# Reshaping a nanobody against a bacterial acylphosphatase

This site on a bacterial acylphosphatase poses two chemical problems at once. A strand offers backbone groups that need hydrogen-bond partners, while the helix beside it mixes aromatic and aliphatic side chains with charged ones. A binder has to cover the greasy parts without stranding polar groups away from water.

The target sequence: MEIVRKHIRFTGMVQGVGFRYKSSYVARSLGITGWVRNNADDSVEMEAQGTEEQIYRLLKMLNKDSYIRIDKIETDKLPVENAERSFRIIGY

The starting nanobody: QVQLVESGGGLVQAGGSLRLSCAASGFTFSKSVMGWYRQAPGKQRELVAAISTTRMELYGDSVKGRFTISRGNAKNTVYLQMNSLSVEDTAVYYCARLDGDDPVDMRPGEVDYWGQGTQVTVSS

Modelled complex:
């Protein structure tokens, strides 16, 4: 299956609810590489690299969480990062 | 019988705006995840936007902040506001009802009913 990379922005009740930690846990379990961070405007931003199926499963798991309320998801396709091997929570 | 009827397509100059509407009947609209997909000549049908029963919005890779999906449950209608249109937005736009209650499953194979489509043509 083809590897893709996506930039994903989440808006809603997504900060202070364990979003980044759940993202990291689920992404690592699925083999997704990339990163996640909180933005100053209360959104959460992510770059996720994996198959479309893996990325869909990550989004599904995040949306099922009872403490997370996602109001909007915006995606954009990015070039693949061939050497990336981890999924990290990063600061801003 | 499920019916999805799109309207609002047409010819528009680059930089312009259009608003698409999709009138739905034959099912409980407020309990369905609805979406807009598009297909340009020679390309596969792709997600533009989806909206859940709780009004969660999902936007596909090509939207880049220019489009807004909304729903009017009292009118059984889903809308797509398209701004800053470019030639690359030229396509047939399809209203869709997604199978089940999963708002994040974007794959076209998860659509259980398609509208007939409305043509959007953006001229330079």
């Amino acid at each position: 299956m083809e590897i893709v990379r996506k930039h994903i922005r989440f808006t809603g009740m997504v900060q202070g609810v364990g979003f980044r930690y759940k993202s990291s846990y689920v992404a690592r379990s699925l083999g997704i590489t990339g990163w996640v961070r909180n933005n100053a405007d209360d959104s959460v931003e992510m770059e996720a690299q994996g198959t479309e199926e893996q990325i869909y499963r990550l989004l599904k798991m995040l949306n099922k969480d009872s403490y997370i309320r996602i109001d909007k998801i915006e995606t954009d396709k990015l070039p693949v990062e061939n050497a990336e091997r981890s999924f990290r929570i990063i600061g801003y | 019988q499920v019916q999805l009827v799109e309207s609002g397509g047409g010819l528009v100059q680059a930089g312009g705006s259009l608003r698409l509407s999709c009138a739905a009947s034959g099912f409980t609209f407020s309990k369905s995840v609805m979406g807009w997909y598009r297909q340009a000549p020679g390309k596969q049908r792709e997600l533009v936007a989806a909206i859940s029963t709780t009004r969660m919005e999902l936007y596909g890779d090509s939207v880049k902040g220019r489009f807004t999906i909304s729903r009017g449950n009292a009118k059984n209608t889903v809308y797509l506001q398209m701004n800053s249109l470019s030639v690359e937005d030229t396509a047939v736009y399809y209203c869709a009802r997604l199978d089940g209650d999963d708002p994040v499953d974007m794959r076209p194979g998860e659509v259980d009913y398609w509208g007939q489509g409305t043509q959007v043509t953006v001229s330079s």

All structures and binding outcomes here are computational estimates, and none has been measured. Numbering is sequential along each chain rather than by an antibody scheme.

At the start, the binder's CDR2 pairs with the target strand, backbone to backbone, through Glu57 and Tyr59. Framework residues Asp61 and Lys64 form salt bridges with target Lys6 and Asp76, respectively, and CDR3 lies against the helix. Each candidate carries replacements chosen by a script and is compared with the reference, meaning the best design so far.

## V104F + E110G

Binder Val104 rests on target Tyr56, Leu59 and Lys60, while Glu110 has no lasting contact. The predictions suggest that these replacements make the nanobody a more potent binder, and the candidate becomes the reference.

Phe104 keeps valine's partners and also reaches target Asn63 and Ile73, so the larger ring plausibly fills space between helix and strand. Gly110 stays off the target, though its contribution cannot be separated.

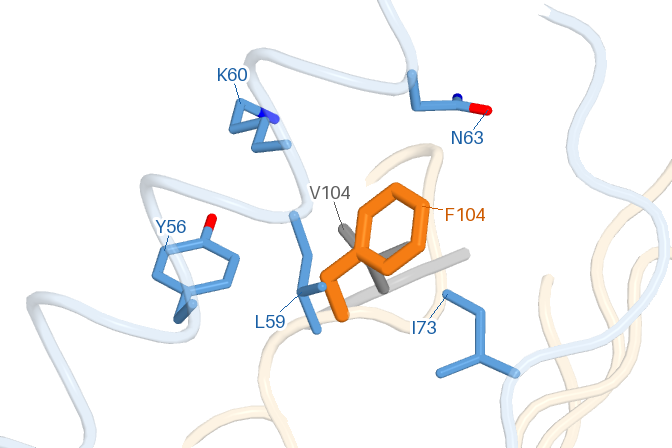
V104F among target Tyr56, Leu59, Lys60, Asn63 and Ile73, with the old side chain gray, the new one orange and target residues blue. In every panel, a dashed line is a polar contact in that particular model; the text follows the consensus of the predictions, so the two can differ.

## M56Y + Y59H

Binder Met56 touches target Ile70 and Asp71, and binder Tyr59 lies across target Lys72 and Glu74. The predicted outcome for target engagement is a large loss.

No reliable pose emerges, so any explanation is tentative. A rigid ring may not fit where flexible methionine does, and histidine offers less surface than tyrosine.

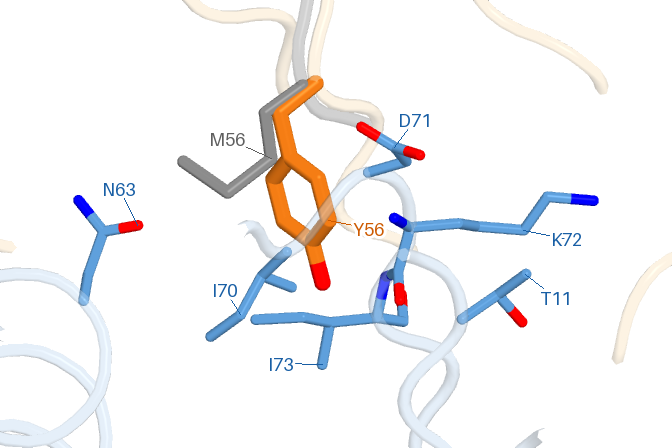
M56Y laid onto the earlier pose, near target Asn63, Ile70, Asp71 and Ile73.

## L58I + F104Y

Binder Leu58 contacts target Ile73, which also borders the site holding Phe104. Introducing these replacements is expected to lower binding sharply.

Ile58 still meets Ile73. Tyr104 hydrogen-bonds to target Asn63 but gives up Leu59 and Ile73. The hydroxyl may draw the ring away from those nonpolar partners, although isoleucine's different branching could also matter.

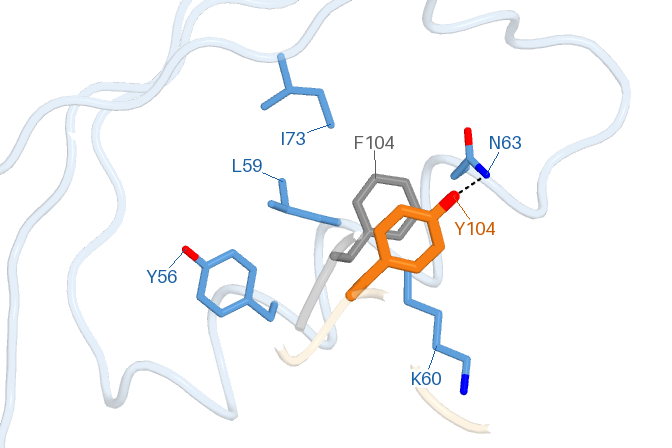
F104Y beside target Tyr56, Leu59, Lys60, Asn63 and Ile73.

## L58A + D105I

Binder Leu58 sits against target Ile73, and Asp105 against target Tyr56. By the computed estimate, this pair leaves the binder far less potent than the reference.

Ala58 only grazes Ile73, and Ile105 finds no steady partner. New contacts elsewhere, including binder Met106 on target Leu59, apparently fail to repay the packing lost on both strand and helix.

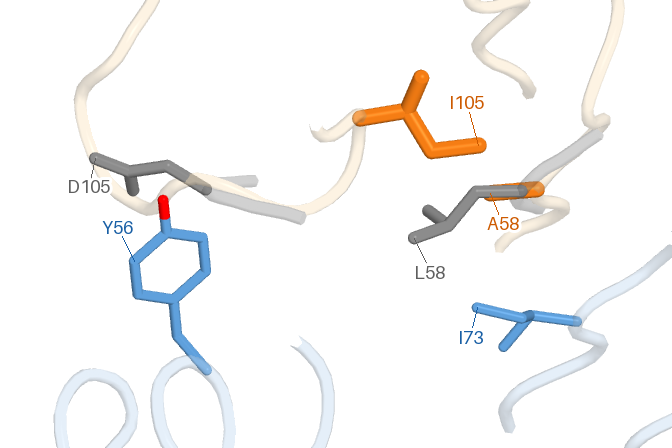
L58A and D105I with target Tyr56 and Ile73.

## T54N + F104V + D105G

Binder Thr54 has no steady contact, Phe104 spans helix and strand, and Asp105 leans on target Tyr56. The modelled result is a loss of engagement.

Val104 reaches only target Tyr56 and Leu59, while Asn54 and Gly105 hold nothing. The salt bridge from binder Asp102 to target Lys60 also disappears. Reduced coverage is a likely cause, perhaps compounded by glycine loosening the loop.

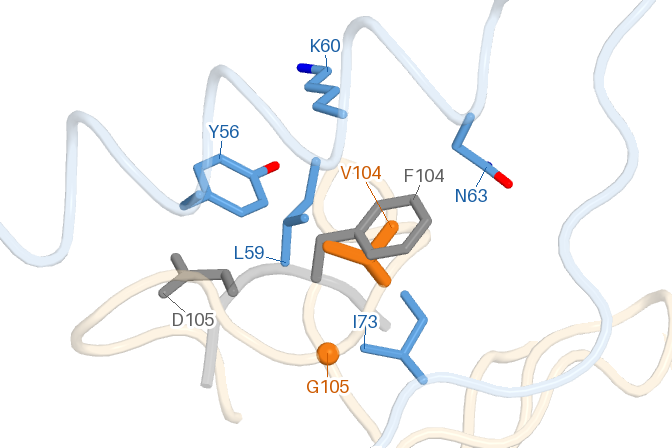
F104V and D105G against target Tyr56, Leu59, Lys60, Asn63 and Ile73.

## Y59L + F104M

Binder Tyr59 covers target Lys72 and Glu74, while Phe104 touches the helix and target Ile73. Introducing leucine and methionine is predicted to reduce binding greatly.

The binder's Leu59 keeps the backbone hydrogen bonds but loses Lys72, and Met104 loses target Lys60. Flat rings may support those long lysine side chains better than aliphatic groups do.

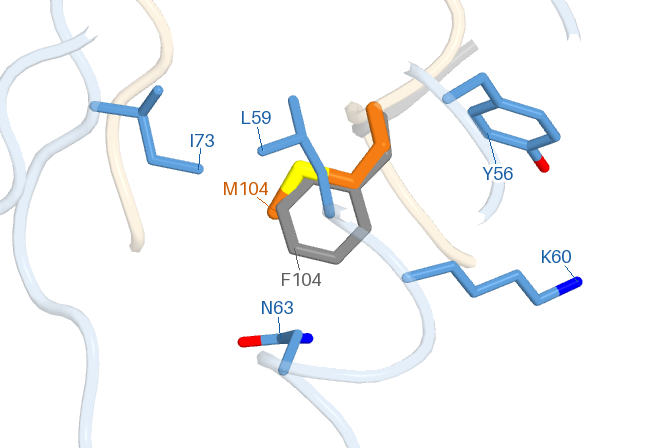
F104M with target Tyr56, Leu59, Lys60, Asn63 and Ile73.

## L58F + Y59T

Binder Leu58 touches target Ile73, and neighboring Tyr59 pairs its backbone with target Ile73 and Thr75. These replacements are expected to render the binder much less potent.

Phe58 adds contact with Thr75, but Thr59 retains only the backbone bond to Ile73. Losing both the Thr75 bonds and the cover over target Lys72 and Glu74 probably outweighs that addition.

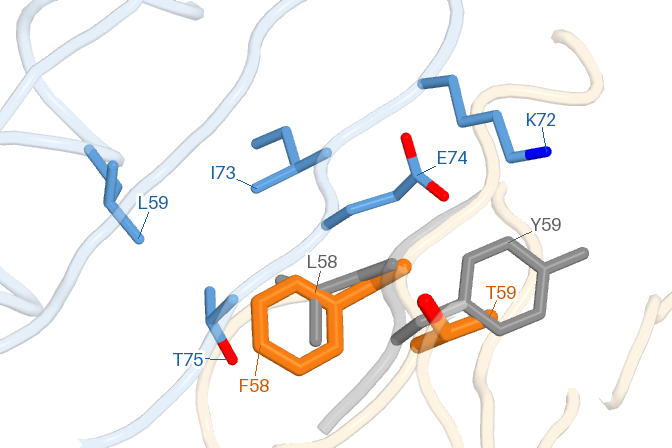
Y59T and L58F alongside target Leu59, Lys72, Ile73, Glu74 and Thr75.

## F104T + M106L

Binder Phe104 sits between helix and strand, and Met106 rests on target Thr75. The computed outcome for engagement is a loss.

Thr104 contacts just target Leu59 and Asn63. Leu106 leaves Thr75 and merely brushes target Tyr56 and Leu59. Both new side chains have less reach, which probably leaves this surface less well filled.

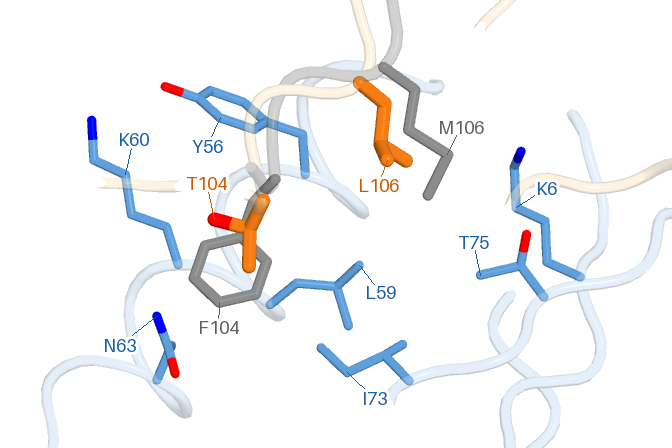
F104T and M106L near target Tyr56, Leu59, Asn63, Ile73 and Thr75.

## D105S + R107Y

Binder Asp105 touches target Tyr56, and Arg107 forms a salt bridge with target Glu53. Introducing this pair is predicted to raise binding, making it the new reference.

The contacts do not readily explain why. Ser105 hardly meets Tyr56 and Tyr107 has no stable partner, although binder Met106 now lies against Glu53. Removing two charges might lower the cost of shedding water from the loop.

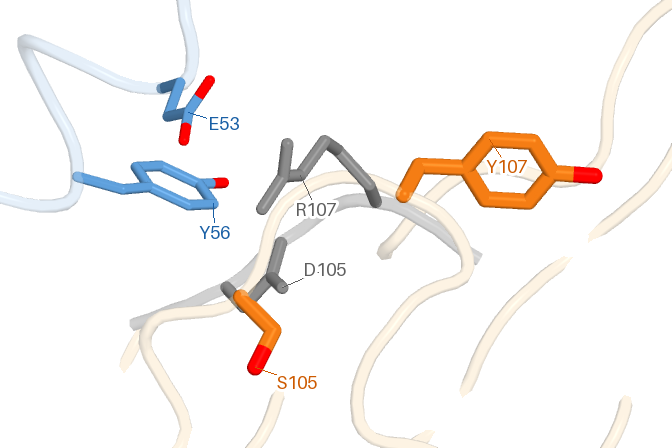
R107Y and D105S with target Glu53 and Tyr56.

## Y59R + D102Y

Binder Tyr59 lies over target Lys72 and Glu74, while Asp102 pairs with the charge of target Lys60. In the predictions, this candidate is far less potent than the reference.

It has no dependable pose. Arginine would bring positive charge near Lys72, and tyrosine cannot replace the Lys60 salt bridge, so either could be responsible.

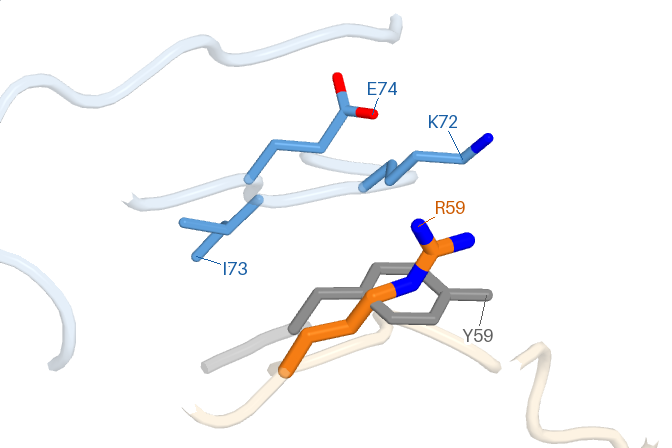
Y59R beside target Lys72, Ile73 and Glu74.

## Y59F + S105F

Binder Tyr59 contacts target Lys72 and Glu74, and Ser105 skims target Tyr56. The expected effect on engagement is a large loss.

Phe59 preserves tyrosine's packing and backbone bonds, while Phe105 makes no lasting contact, so the contacts leave the drop largely unexplained. The missing hydroxyl could matter, as could a bulky ring left without a partner.

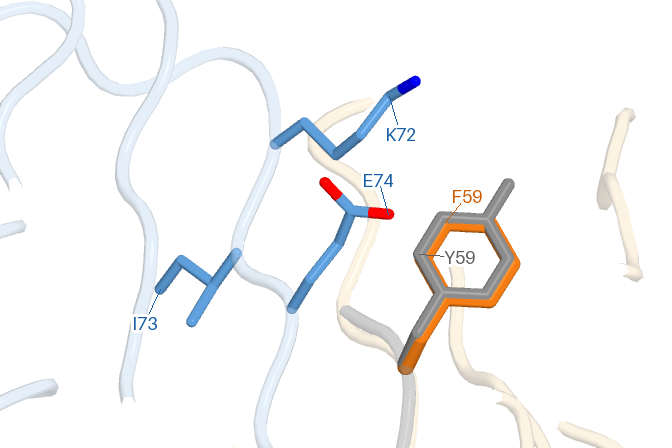
Y59F beside target Lys72, Ile73 and Glu74.

## T54N + F104V

Binder Thr54 remains off the target, and Phe104 now touches target Leu59, Lys60, Asn63 and Ile73. Introducing these replacements lowers predicted binding steeply.

Asn54 gains no partner, and Val104 keeps only Leu59 and Lys60. Valine appears too short to bridge over to the strand, though an indirect effect of Asn54 cannot be excluded.

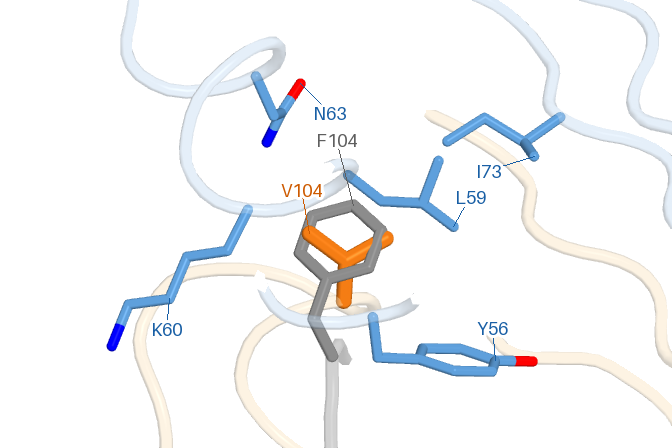
F104V among target Tyr56, Leu59, Lys60, Asn63 and Ile73.

## M56R + L58E + D102G

Binder Met56 meets target Asn63, Ile70 and Asp71, Leu58 meets target Ile73, and Asp102 bridges to target Lys60. Together, the replacements are modelled to make the binder far less potent.

The complex cannot be placed with confidence. Putting charges beside two isoleucines while deleting a salt bridge plausibly disturbs both binding loops.

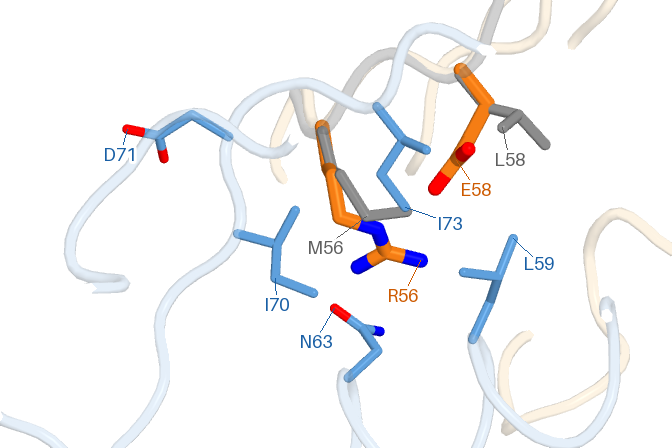
M56R and L58E laid onto the earlier pose, near target Leu59, Asn63, Ile70, Asp71 and Ile73.

## M56R + S105D + G110E

Binder Met56 lies against target Asn63, Ile70 and Asp71, Ser105 grazes target Tyr56, and Gly110 has no steady partner. The predicted outcome is a large loss of engagement.

Arg56 hydrogen-bonds to Asn63 but leaves Ile70, and Asp105 makes a backbone hydrogen bond to target Tyr56. Meanwhile, binder Phe104 loses target Leu59 and Lys60, and the Asp102 salt bridge breaks. The new polar bonds seem a poor trade.

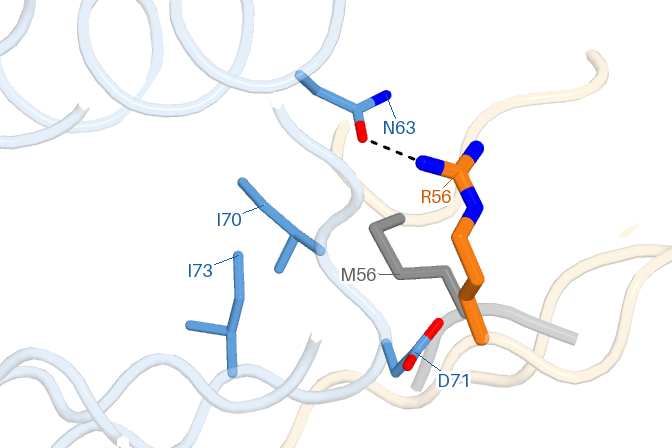
M56R with target Asn63, Ile70, Asp71 and Ile73.

## T54S + F104G + S105D

Binder Thr54 makes no steady contact, Phe104 links helix and strand, and Ser105 brushes target Tyr56. Introducing all three replacements is expected to cut binding severely.

No trustworthy pose results. Glycine removes the entire ring and frees the backbone, making it the natural suspect, but the other replacements may contribute.

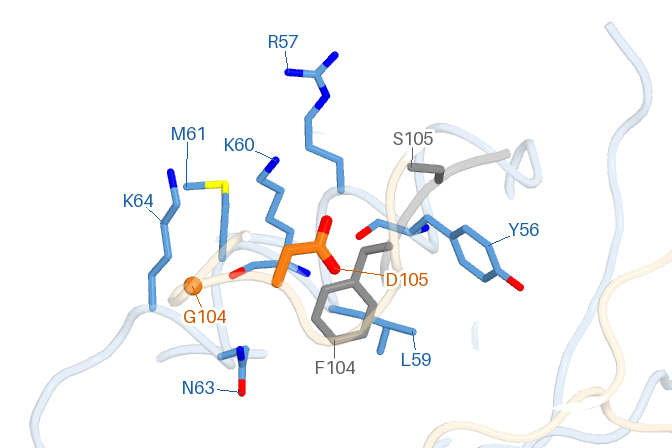
F104G and S105D laid onto the earlier pose, near target Tyr56, Leu59, Lys60 and Asn63.

## R55G + S105L + P108L

Binder Arg55 only just reaches target Asp71, Ser105 skims target Tyr56, and Pro108 has no lasting contact. These replacements are predicted to render the binder more potent, and the candidate becomes the reference.

Gly55 remains marginal, but Leu105 settles on target Tyr56, and Leu108 on Tyr56 and Glu52. Binder Asp102 and Phe104 also engage that tyrosine. Enclosing its ring likely outweighs the losses, which include binder Leu58's contact with target Ile73 and a backbone bond to target Thr75.

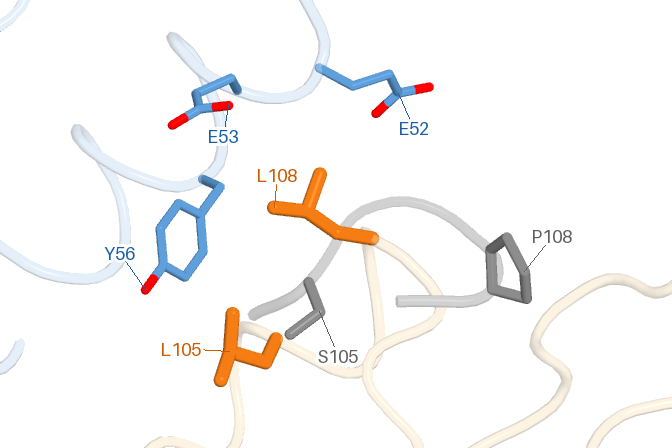
P108L and S105L near target Glu52, Glu53 and Tyr56, with the old binder laid onto the new pose.

## E57D + D102T

Binder Glu57 pairs its backbone with target Asp71 and Ile73, while Asp102 bonds to target Tyr56 and Lys60. The computed effect on engagement is a large loss.

There is no reliable pose to inspect. Aspartate generally suits strands less well than glutamate, and threonine lacks the charge to pair with Lys60, so both may hurt.

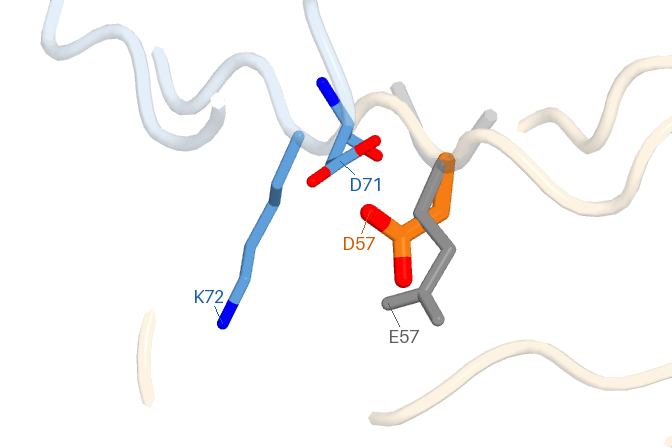
E57D laid onto the earlier pose, beside target Asp71 and Lys72.

## L105D + G110E

Binder Leu105 covers target Tyr56, and Gly110 has no steady contact. Introducing the two acidic residues is predicted to lower binding greatly.

Neither holds on to the target. Binder Asp102 and Phe104 also lose Tyr56, although Tyr107 picks it up. Aspartate probably prefers water to the aromatic surface, unsettling its neighbors, and the added negative charge may be unwelcome near target Glu52 and Glu53.

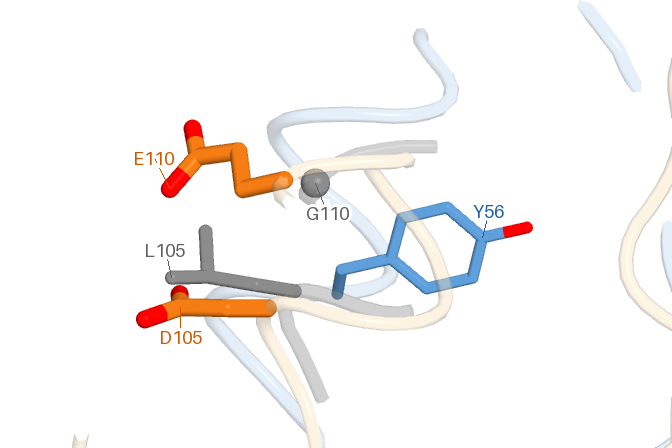
L105D and G110E with target Tyr56.

## What this target asks of a binder

The best design comes from the R55G + S105L + P108L candidate and is predicted to bind far better than the start. In total, it carries R55G + V104F + D105L + R107Y + P108L + E110G.

Its sequence: QVQLVESGGGLVQAGGSLRLSCAASGFTFSKSVMGWYRQAPGKQRELVAAISTTGMELYGDSVKGRFTISRGNAKNTVYLQMNSLSVEDTAVYYCARLDGDDPFLMYLGGVDYWGQGTQVTVSS

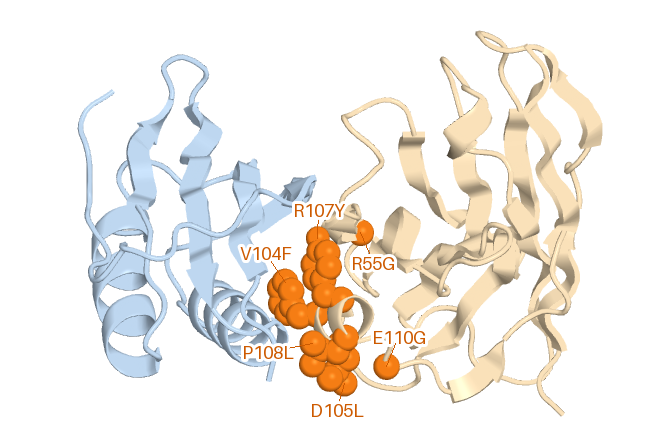
The whole final complex, with the target pale blue, the binder pale orange and side chains that differ from the start as orange spheres.

Along the strand, the predictions favor backbone pairing through binder Glu57 and Tyr59, with the tyrosine covering target Lys72 and Glu74 and flexible Met56 beside target Ile70. Framework Asp61 and Lys64 supply salt bridges, though no candidate tests them.

On the helix side, they favor phenylalanine at binder position 104, reaching from target Leu59 and Lys60 across to Ile73. They also favor acidic Asp102 facing target Lys60, and leucines at binder positions 105 and 108 around target Tyr56. Shape seems to matter as well as hydrophobicity, since neither isoleucine nor phenylalanine at 105 finds a steady contact.

Every candidate combines replacements, so these preferences remain inferences. Within that limit, the predictions argue against shrinking or hydroxylating the binder's Phe104, replacing its Tyr59, removing the charge at 102, or putting charged side chains at 56, 58 and 105.